**Supplementary Note: Sequential single-residue variants of a nanobody modelled against bacterial cytidine deaminase**

The target is cytidine deaminase from Bacteria; the sequence shown may be one domain of the protein.

Target sequence: MDIKKDNAMYMEIALLTSKRSYAKRLKVGCVIVKNHSIISFGWNGMPTGYDNCCEDEVDGKLITKPEVQHAELNAIAKLAQNGYSSEGAKIFITHSPCLHCSLLIQKCGIKEVYYHTTYRSSDGLEFLKKSGIKVEQL

Starting nanobody, numbered, like the target, sequentially along the chain shown: QVQLQESGGGLVQAGGSLRLSCAASGNSFSLILMGWYRQAPGKEREFVAAIFDDGSAYYADSVKGRFTISRDNAKNTVYLQMNSLKPEDTAVYYCASLIRLYWGQGTQVTVSS

The two are predicted to dock like this:
């Protein structure tokens, strides 16, 4: 199976996963891949046991609740529950990771980061590149 | 290990219908996200539809409104109901475990004008 076709497919799956998000402002999806298999996936949303509404309305604007978890965090934290190691893994994210999530990605031993849409600041992508992690837009 | 066996393909006239079945086996994680892909001669394999274990379904634009993906979790079977078939739908249809990126052997669907 062609590596480029596999990576495009994993991004497609991350995009499908994002559709499960209840967030109104932005739906983000993420898959983590190792040994030609998805070992975790996630989307942004409220923690388990909370109401699914991700936003408060303040002065006519939707404001993301502080408890909303990023897709990357949810996917990585699930590995801790599952007992799978992300060392050497690829991560596919529908939107470029922020700096905080990028620090987590690096610390988890992930070696390749793929994103579809650039979102907000480039600080996370810059950090990942400086860390020797492969970064590619799909 | 995932095993996938497609059935239900065949020859049908344009405007007709077919229902594809995929008998699946594997652990529950491997079967969380199931899909149908298709490949016409000389073309790249393309996405058709996907379904999560909770029944949430998603479709390629080219088949939306005509095709319905469904699953029976008790039987570990995934279905693709294909209505209003067009000659452009002619392809080998593959059932997939998207978690494992694993495909069955495929079933031929041929739509004649």
């Amino acid at each position: 199976m062609d590596i480029k076709k596999d990576n495009a497919m994993y991004m497609e799956i991350a995009l499908l996963t994002s559709k499960r998000s209840y967030a109104k402002r932005l739906k983000v999806g993420c898959v983590i891949v190792k040994n030609h298999s998805i070992i975790s996936f996630g989307w942004n949303g409220m923690p388990t046991g909370y109401d699914n509404c991700c936003e408060d309305e303040v002065d006519g604007k939707l404001i993301t609740k502080p408890e909303v978890q990023h897709a990357e965090l949810n996917a990585i934290a699930k590995l801790a529950q599952n007992g799978y190691s992300s060392e050497g893994a690829k991560i596919f994210i529908t939107h470029s990771p922020c700096l905080h999530c990028s620090l987590l990605i690096q610390k988890c031993g992930i070696k390749e980061v793929y994103y579809h849409t650039t979102y907000r600041s480039s600080d996370g992508l810059e950090f990942l590149k400086k860390s020797g992690i492969k970064v590619e837009q799909l | 290990q995932v095993q996938l066996q497609e059935s239900g393909g065949g020859l049908v006239q344009a405007g007709g219908s077919l229902r594809l079945s995929c008998a699946a086996s594997g652990n529950s994680f491997s079967l969380i996200l199931m899909g149908w892909y298709r490949q016409a001669p000389g073309k790249e394999r393309e996405f058709v539809a996907a379904i999560f274990d909770d029944g949430s379904a998603y479709y390629a634009d080219s088949v939306k409104g005509r095709f319905t993906i469904s699953r029976d979790n008790a039987k570990n079977t995934v279905y693709l109901q294909m209505n209003s078939l067009k000659p452009e739908d002619t392809a080998v249809y593959y059932c997939a475990s998207l978690i494992r990126l694993y495909w069955g052997q495929g079933t031929q669907v041929t739509v004649s004008s």

No measured affinities support the verdicts below; the structures and the outcomes alike are computed predictions.

1. The first variant carried F52V, in CDR2 of the binder, and was strongly disfavored by the calculation relative to the starting design, which stayed the incumbent. In that design, the binder's Phe52 lay against Arg20, a residue on a helix of the target. The variant's complex was not modelled with confidence, so no contacts can be assigned to Val52. A plausible reason is size: valine is much smaller than phenylalanine and has no aromatic ring to set against the long arginine side chain.

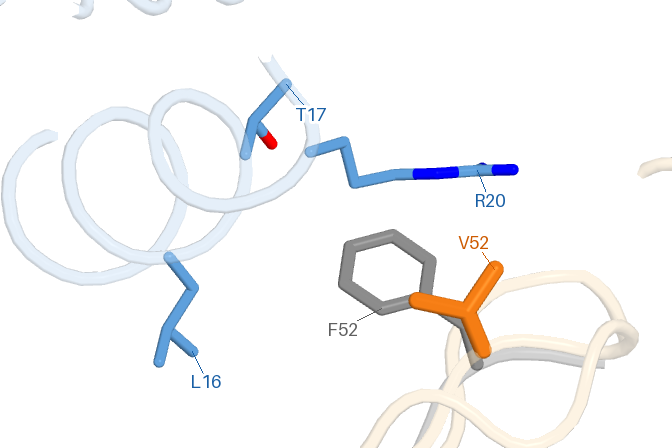
F52V, with the old side chain in gray, the new one in orange and the target's Leu16, Thr17 and Arg20 in blue. Each close-up shows one of several predicted models, with close polar atoms joined by dashes; a bond that most other predictions lack is treated as absent in the text.

2. The next variant placed threonine at the same CDR2 position, F52T. It was far inferior by the score, and the incumbent was retained. The contact at stake was again that of the binder's Phe52 with the target's Arg20, and once more the model gave no reliable placement from which to read a replacement. Threonine is about as small as valine but carries a hydroxyl group. Since both edits fared very badly, the loss of the large aromatic side chain probably mattered more than the polarity of what replaced it.

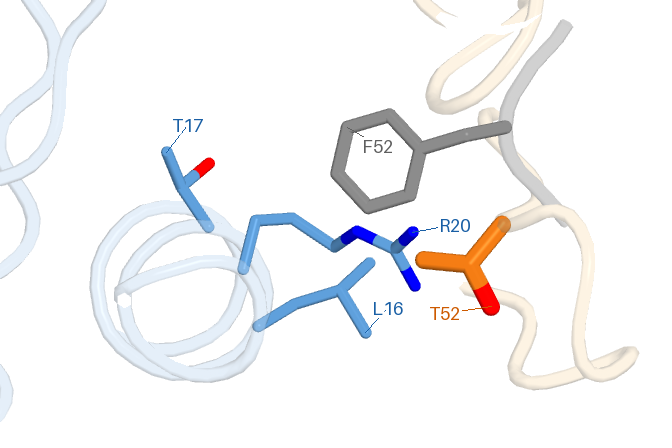
F52T, shown with the target's Leu16, Thr17 and Arg20.

3. Y58R, also in CDR2, was predicted to bind much worse than the incumbent and was not carried forward. Tyr58 of the binder had rested on Leu16 and Lys19, neighbors on a target helix. The variant's own pose was too uncertain to show what Arg58 would touch. Charge offers a likely explanation: the edit brought a positive side chain to a patch where the target already presents Lys19 and Arg20, both positive, and like charges repel.

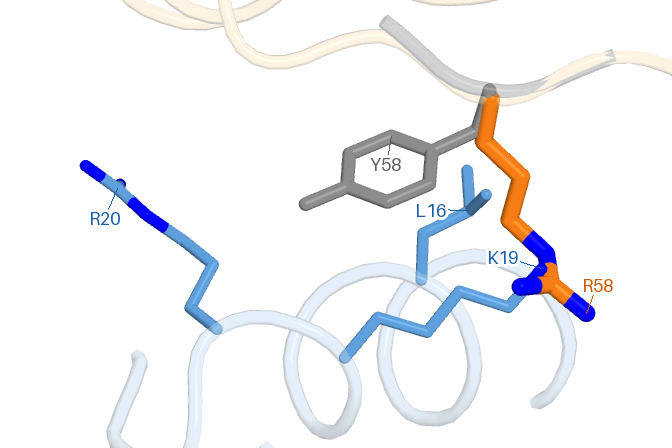
Y58R, with the variant laid onto the earlier design's pose, beside the target's Leu16, Lys19 and Arg20.

4. In CDR3, the edit L98W was heavily disfavored by the calculation, leaving the incumbent unchanged. The binder's Leu98 had made a nonpolar contact with Ile13 on a helix of the target. No dependable arrangement was predicted for the variant, so the fate of that contact is unknown. Tryptophan is nonpolar enough to suit an isoleucine, which makes its bulk the likelier difficulty: it is far larger than leucine and may not have fitted the space available.

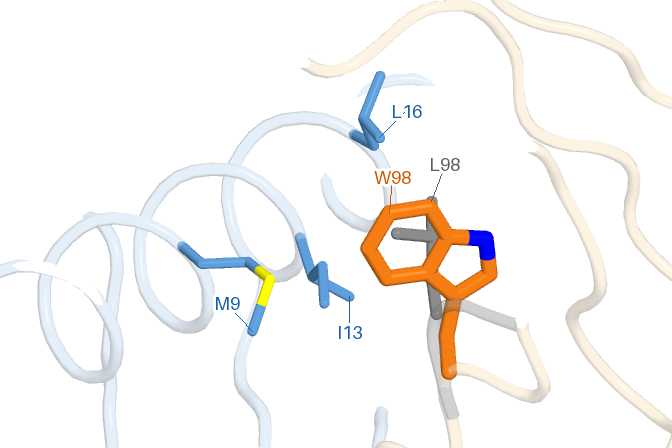
L98W, shown with the target's Met9, Ile13 and Leu16.

5. Y58D returned to the CDR2 position that faces Leu16 and Lys19 of the target. By the score it was neither superior nor inferior to the incumbent, which was kept. Asp58 still touched both target residues and added a salt bridge with Lys19. Aspartate gives up the aromatic ring of tyrosine but brings a negative charge that suits a lysine, so the gain may roughly have offset the loss. The contrast with Y58R, which put a positive charge at this position, is consistent with that reading.

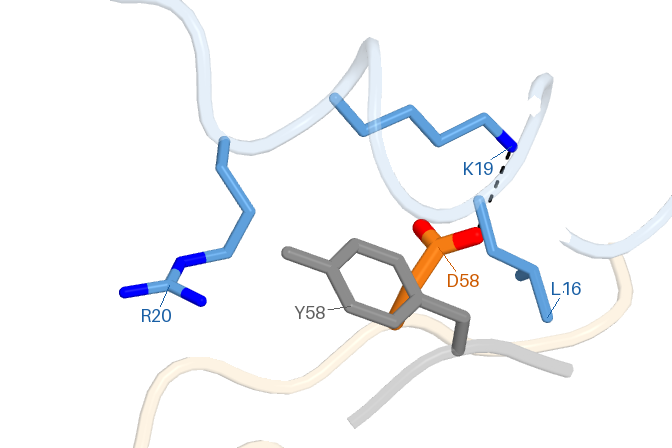
Y58D, shown with the target's Leu16, Lys19 and Arg20.

6. The variant with F29I, in CDR1, was predicted to bind worse than the incumbent and was set aside. Phe29 of the binder had lain against Ile39 and Phe41, both on a strand of the target. Ile29 lost those contacts and was left with only a slight touch on the target's Tyr84. Elsewhere, the binder's Arg100 gained a contact with the target's Ser37, evidently not enough to compensate. Isoleucine is nonpolar like phenylalanine, but it is smaller and lacks the ring, which may be why it did not hold the same surface.

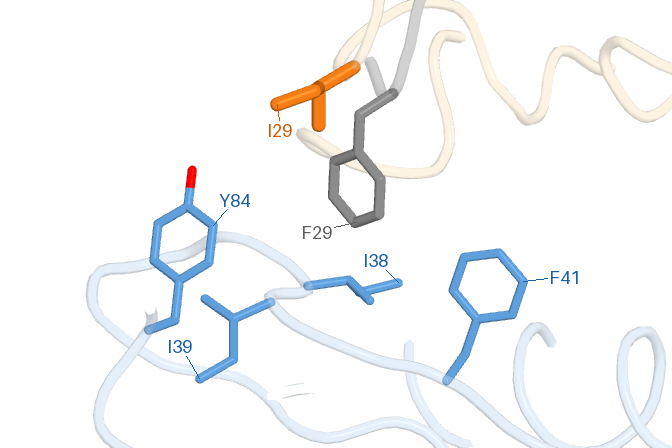
F29I, shown with the target's Ile38, Ile39, Phe41 and Tyr84.

7. I99H, in CDR3, left the predicted binding about level with that of the incumbent, and the edit was not adopted. Ile99 of the binder had shared a backbone-to-backbone hydrogen bond with the target's Ile38 while its side chain lay against Ile38 and Phe41. His99 preserved all of this. Its side chain also formed hydrogen bonds to Ser37 and to the backbone of Ile38, and the binder's Leu33 came into contact with Phe41. These additions brought no predicted advantage, and the contacts do not say why; one possibility is that the more polar histidine suits the nonpolar neighbors less well.

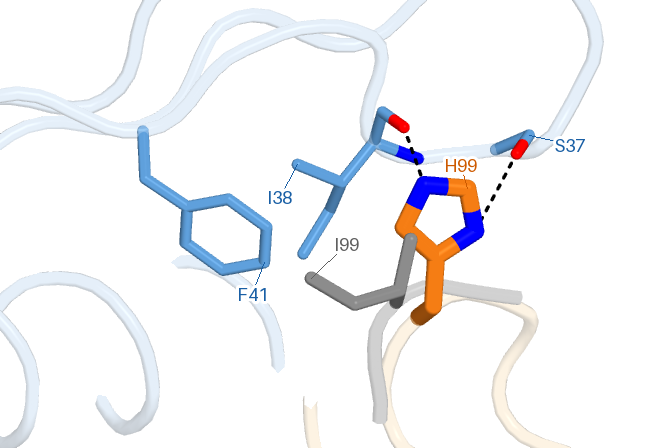
I99H, shown with the target's Ser37, Ile38 and Phe41.

8. A second edit at the CDR1 position, F29Y, was favored by the calculation and became the new incumbent. The binder's Phe29 had touched Ile39 and Phe41 on the target strand. Tyr29 instead rested on Ile38, and its side chain made hydrogen bonds to the backbone of Ile38 and Ile39. Tyrosine keeps the aromatic ring of phenylalanine and adds a polar hydroxyl group, so the likely benefit is hydrogen bonding gained without giving up a large side chain.

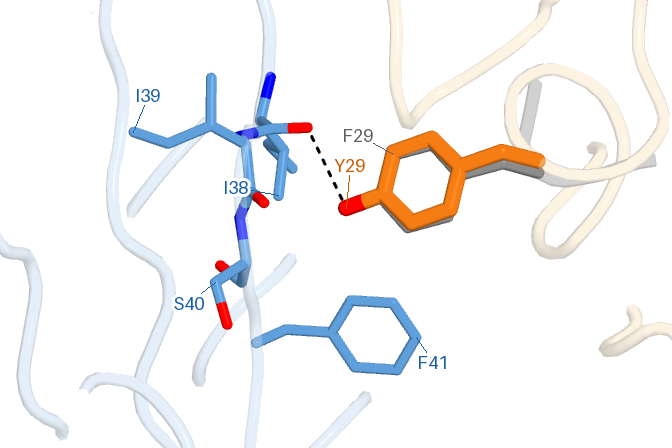
F29Y, shown with the target's Ile38, Ile39, Ser40 and Phe41.

9. With Tyr29 in place, R100K in CDR3 was superior by the score and was carried forward as the incumbent. Arg100 of the binder had formed a hydrogen bond to Ser37 of the target. Lys100 kept that bond and also lay against Ser37, while the binder's Phe52 gained a contact with the target's Phe41. Arginine and lysine are both positively charged, so charge alone cannot account for the difference. The modest additional contacts may have contributed, though they do not settle the matter.

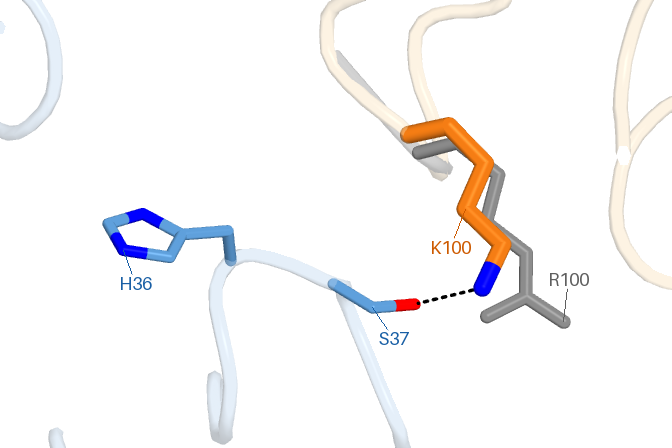
R100K, shown with the target's His36 and Ser37.

10. Y29G, made on the design that now held both Tyr29 and Lys100, was predicted to bind far worse, and the incumbent stood. There, the side chain of the binder's Tyr29 formed hydrogen bonds to the backbone of Ile38, Ile39 and Ser40 on the target strand. Gly29 made no lasting contact with the target. The losses spread beyond the edit: Phe52 no longer met Phe41, and Lys100 lost both its hydrogen bond to Ser37 and its packing there. Glycine has no side chain with which to replace any of what tyrosine supplied, which probably explains much of the drop.

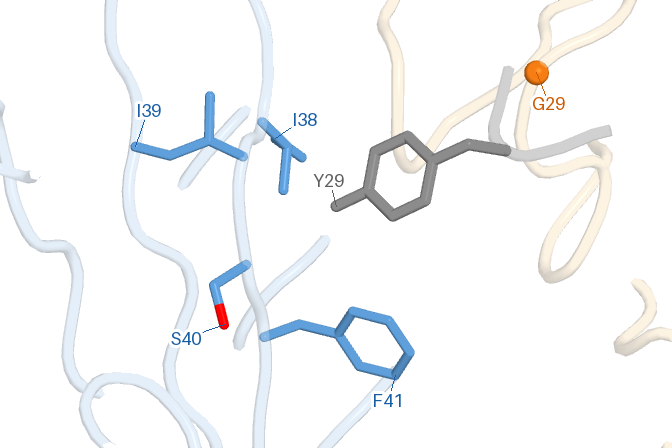
Y29G, shown with the target's Ile38, Ile39, Ser40 and Phe41.

11. The edit S56W, in CDR2, was favored by the calculation, and the variant became the incumbent. Ser56 of the binder had made only marginal contact with the target's Arg20. Trp56 settled against both Lys19 and Arg20. Other binder contacts shifted too: Tyr29 reached Ile39, while Leu33 and Ala50 now touched Leu16, a residue that Phe47 no longer met. The simplest inference is one of size and aromaticity, since a large ring system can cover long, positively charged side chains that a small serine hardly reaches.

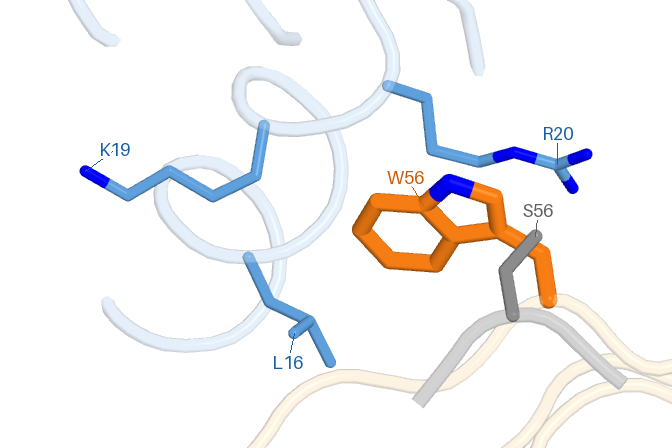
S56W, shown with the target's Leu16, Lys19 and Arg20.

12. L98R, in CDR3, was inferior by the score to the incumbent now carrying Trp56, and it was dropped. The binder's Leu98 rested on the target's Ile13, and Arg98 still did so. What disappeared was a neighboring contact, between the binder's Tyr37 and the target's Met9. Retaining the contact with Ile13 was therefore not sufficient. A charged side chain is a poorer partner than leucine for nonpolar residues such as Ile13 and Met9, which may underlie the result.

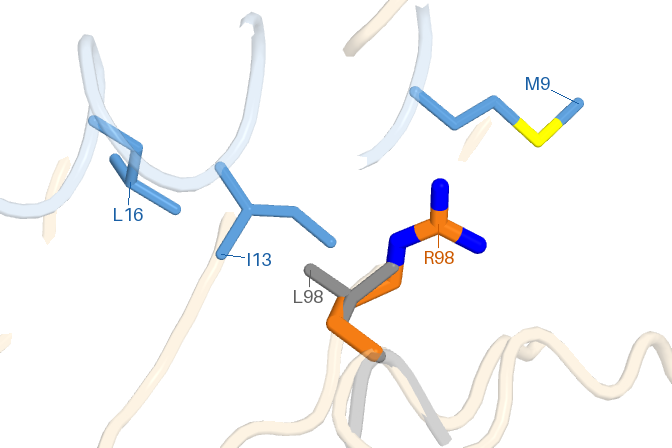
L98R, shown with the target's Met9, Ile13 and Leu16.

13. Tyrosine was then placed at the same CDR3 position. This edit, L98Y, was disfavored by the calculation, and the incumbent kept leucine. Tyr98 maintained the contact with the target's Ile13 and added one with Leu16, so a tally of contacts would not have foretold the outcome. Tyrosine is larger and more polar than leucine, and either property could have carried a cost that the contacts do not reveal. Together with L98W, the result hints that bulk at this position is unwelcome.

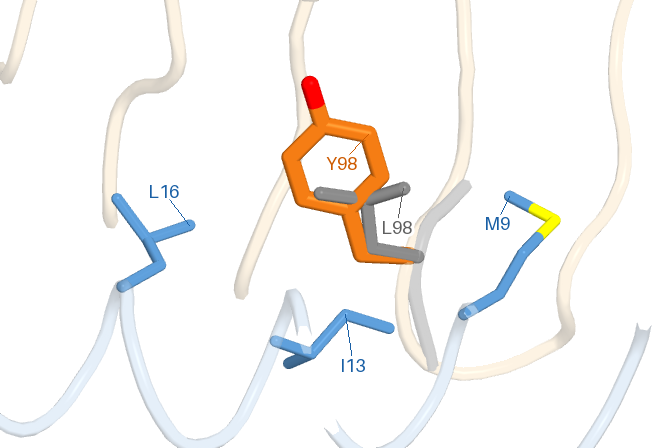
L98Y, shown with the target's Met9, Ile13 and Leu16.

14. K100Q, also in CDR3, scored about the same as the incumbent, which was left as it was. Lys100 of the binder had formed a hydrogen bond to Ser37 of the target and lain against it. Gln100 made only light contact with His36 and Ser37. Glutamine is polar but uncharged, so the near-tie suggests that neither the positive charge nor the hydrogen bond to Ser37 was contributing much to the predicted binding.

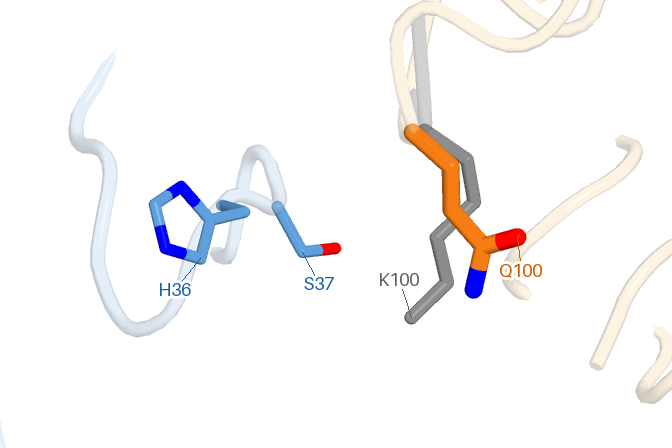
K100Q, shown with the target's His36 and Ser37.

15. Y29M, in CDR1, was judged roughly equal to the incumbent, and tyrosine was retained. Before the edit, the binder's Tyr29 lay against Ile39 and its side chain formed hydrogen bonds to the backbone of Ile38, Ile39 and Ser40. Met29 had none of these and only brushed the target's Tyr84; the binder's Ile99 also lost its contact with Phe41. The contacts lead one to expect a worse result, and they do not explain why none was predicted. Methionine is at least a sizeable nonpolar side chain, unlike the glycine that fared so badly here.

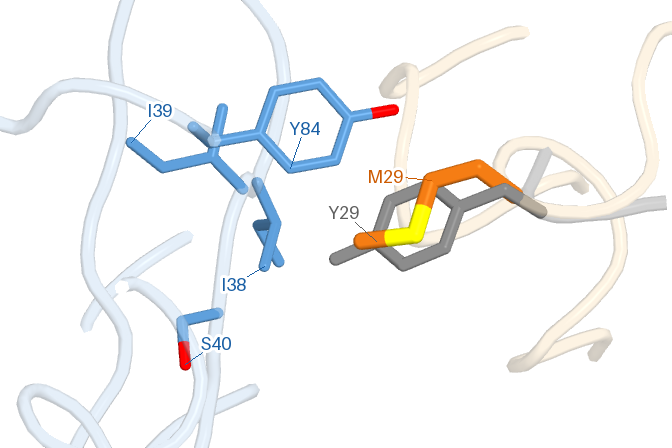
Y29M, shown with the target's Ile38, Ile39, Ser40 and Tyr84.

16. L101F, in CDR3, was predicted to bind worse than the incumbent, so leucine stayed. The binder's Leu101 touched Asp6, Met9 and Tyr10 along a target helix. Phe101 kept Met9 and Tyr10 but lost Asp6, and the binder's Ala50 gave up its contact with Leu16. Both side chains are nonpolar, which points to size or shape: the bulkier phenylalanine may fit this stretch of helix less well.

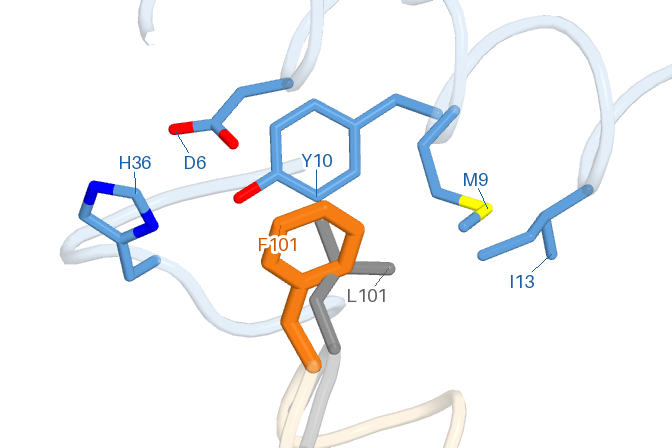
L101F, shown with the target's Asp6, Met9, Tyr10, Ile13 and His36.

17. I99M, in CDR3, was neither favored nor disfavored by the calculation, and the incumbent was unchanged. Met99 reproduced the contacts of Ile99: the backbone-to-backbone hydrogen bond with the target's Ile38, and side-chain packing against Ile38 and Phe41. Isoleucine and methionine are both nonpolar and of similar size, which fits the unchanged prediction.

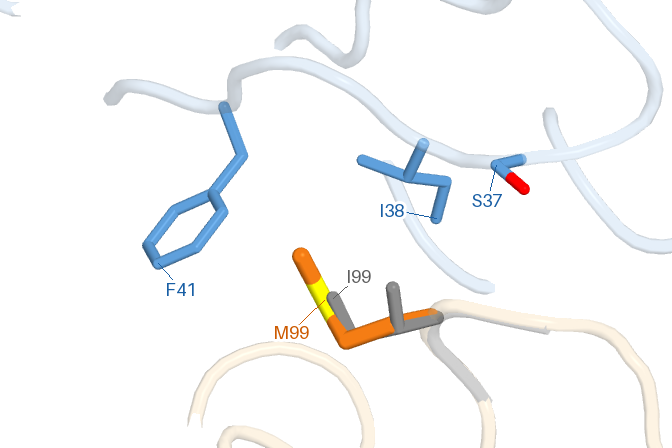
I99M, shown with the target's Ser37, Ile38 and Phe41.

The overall best design was therefore the one carrying F29Y + R100K + S56W, predicted to bind far better than the starting nanobody.

Final nanobody sequence: QVQLQESGGGLVQAGGSLRLSCAASGNSYSLILMGWYRQAPGKEREFVAAIFDDGWAYYADSVKGRFTISRDNAKNTVYLQMNSLKPEDTAVYYCASLIKLYWGQGTQVTVSS

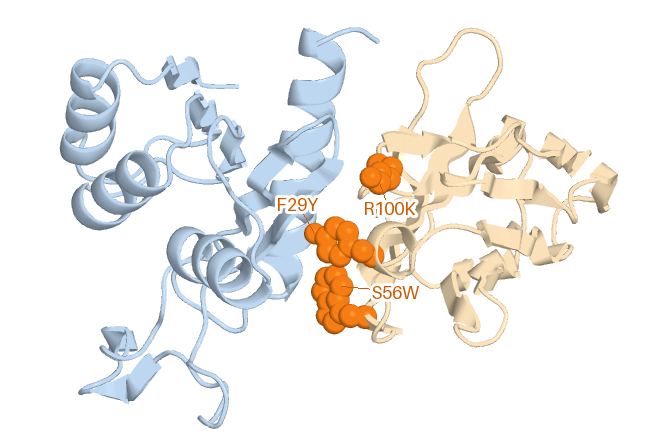
The whole final complex, with the target in pale blue, the binder in pale orange and the side chains that differ from the start as orange spheres.

Taken together, the predictions favor a binder that meets two neighboring surfaces of this target: the strand from Ser37 to Phe41, and the helical face running from Asp6 to Arg20. On the strand side, position 29 calls for a side chain of some size. Tyrosine, which can hydrogen-bond to the strand's backbone, was preferred to phenylalanine; methionine tied with tyrosine, so those hydrogen bonds may not be essential, whereas isoleucine and especially glycine are best avoided. Position 99 tolerated isoleucine, histidine and methionine, all of which kept the backbone hydrogen bond with Ile38. At position 100, lysine was preferred to arginine, but glutamine did as well as lysine, so a positive charge does not appear to be required.

On the helical side, position 52 needs its large aromatic side chain near Arg20; small replacements were heavily penalized whether polar or not. Position 56 gained from tryptophan over serine, in keeping with broad aromatic cover for Lys19 and Arg20. Position 58 accepted either tyrosine or a negatively charged aspartate, while arginine, which adds positive charge beside Lys19 and Arg20, is to be avoided. Leucine was the best residue tried at positions 98 and 101, where the target offers Ile13 and the stretch around Met9. Larger aromatic side chains lowered the predicted binding at both, as did a charged arginine at 98.

Contact counts alone were an unreliable guide, since L98Y gained a contact and was disfavored while Y29M lost several and was not. The three adopted edits were each favored when added in turn, but S56W was tested only with Tyr29 and Lys100 present, and R100K only with Tyr29, so their value in other backgrounds remains open.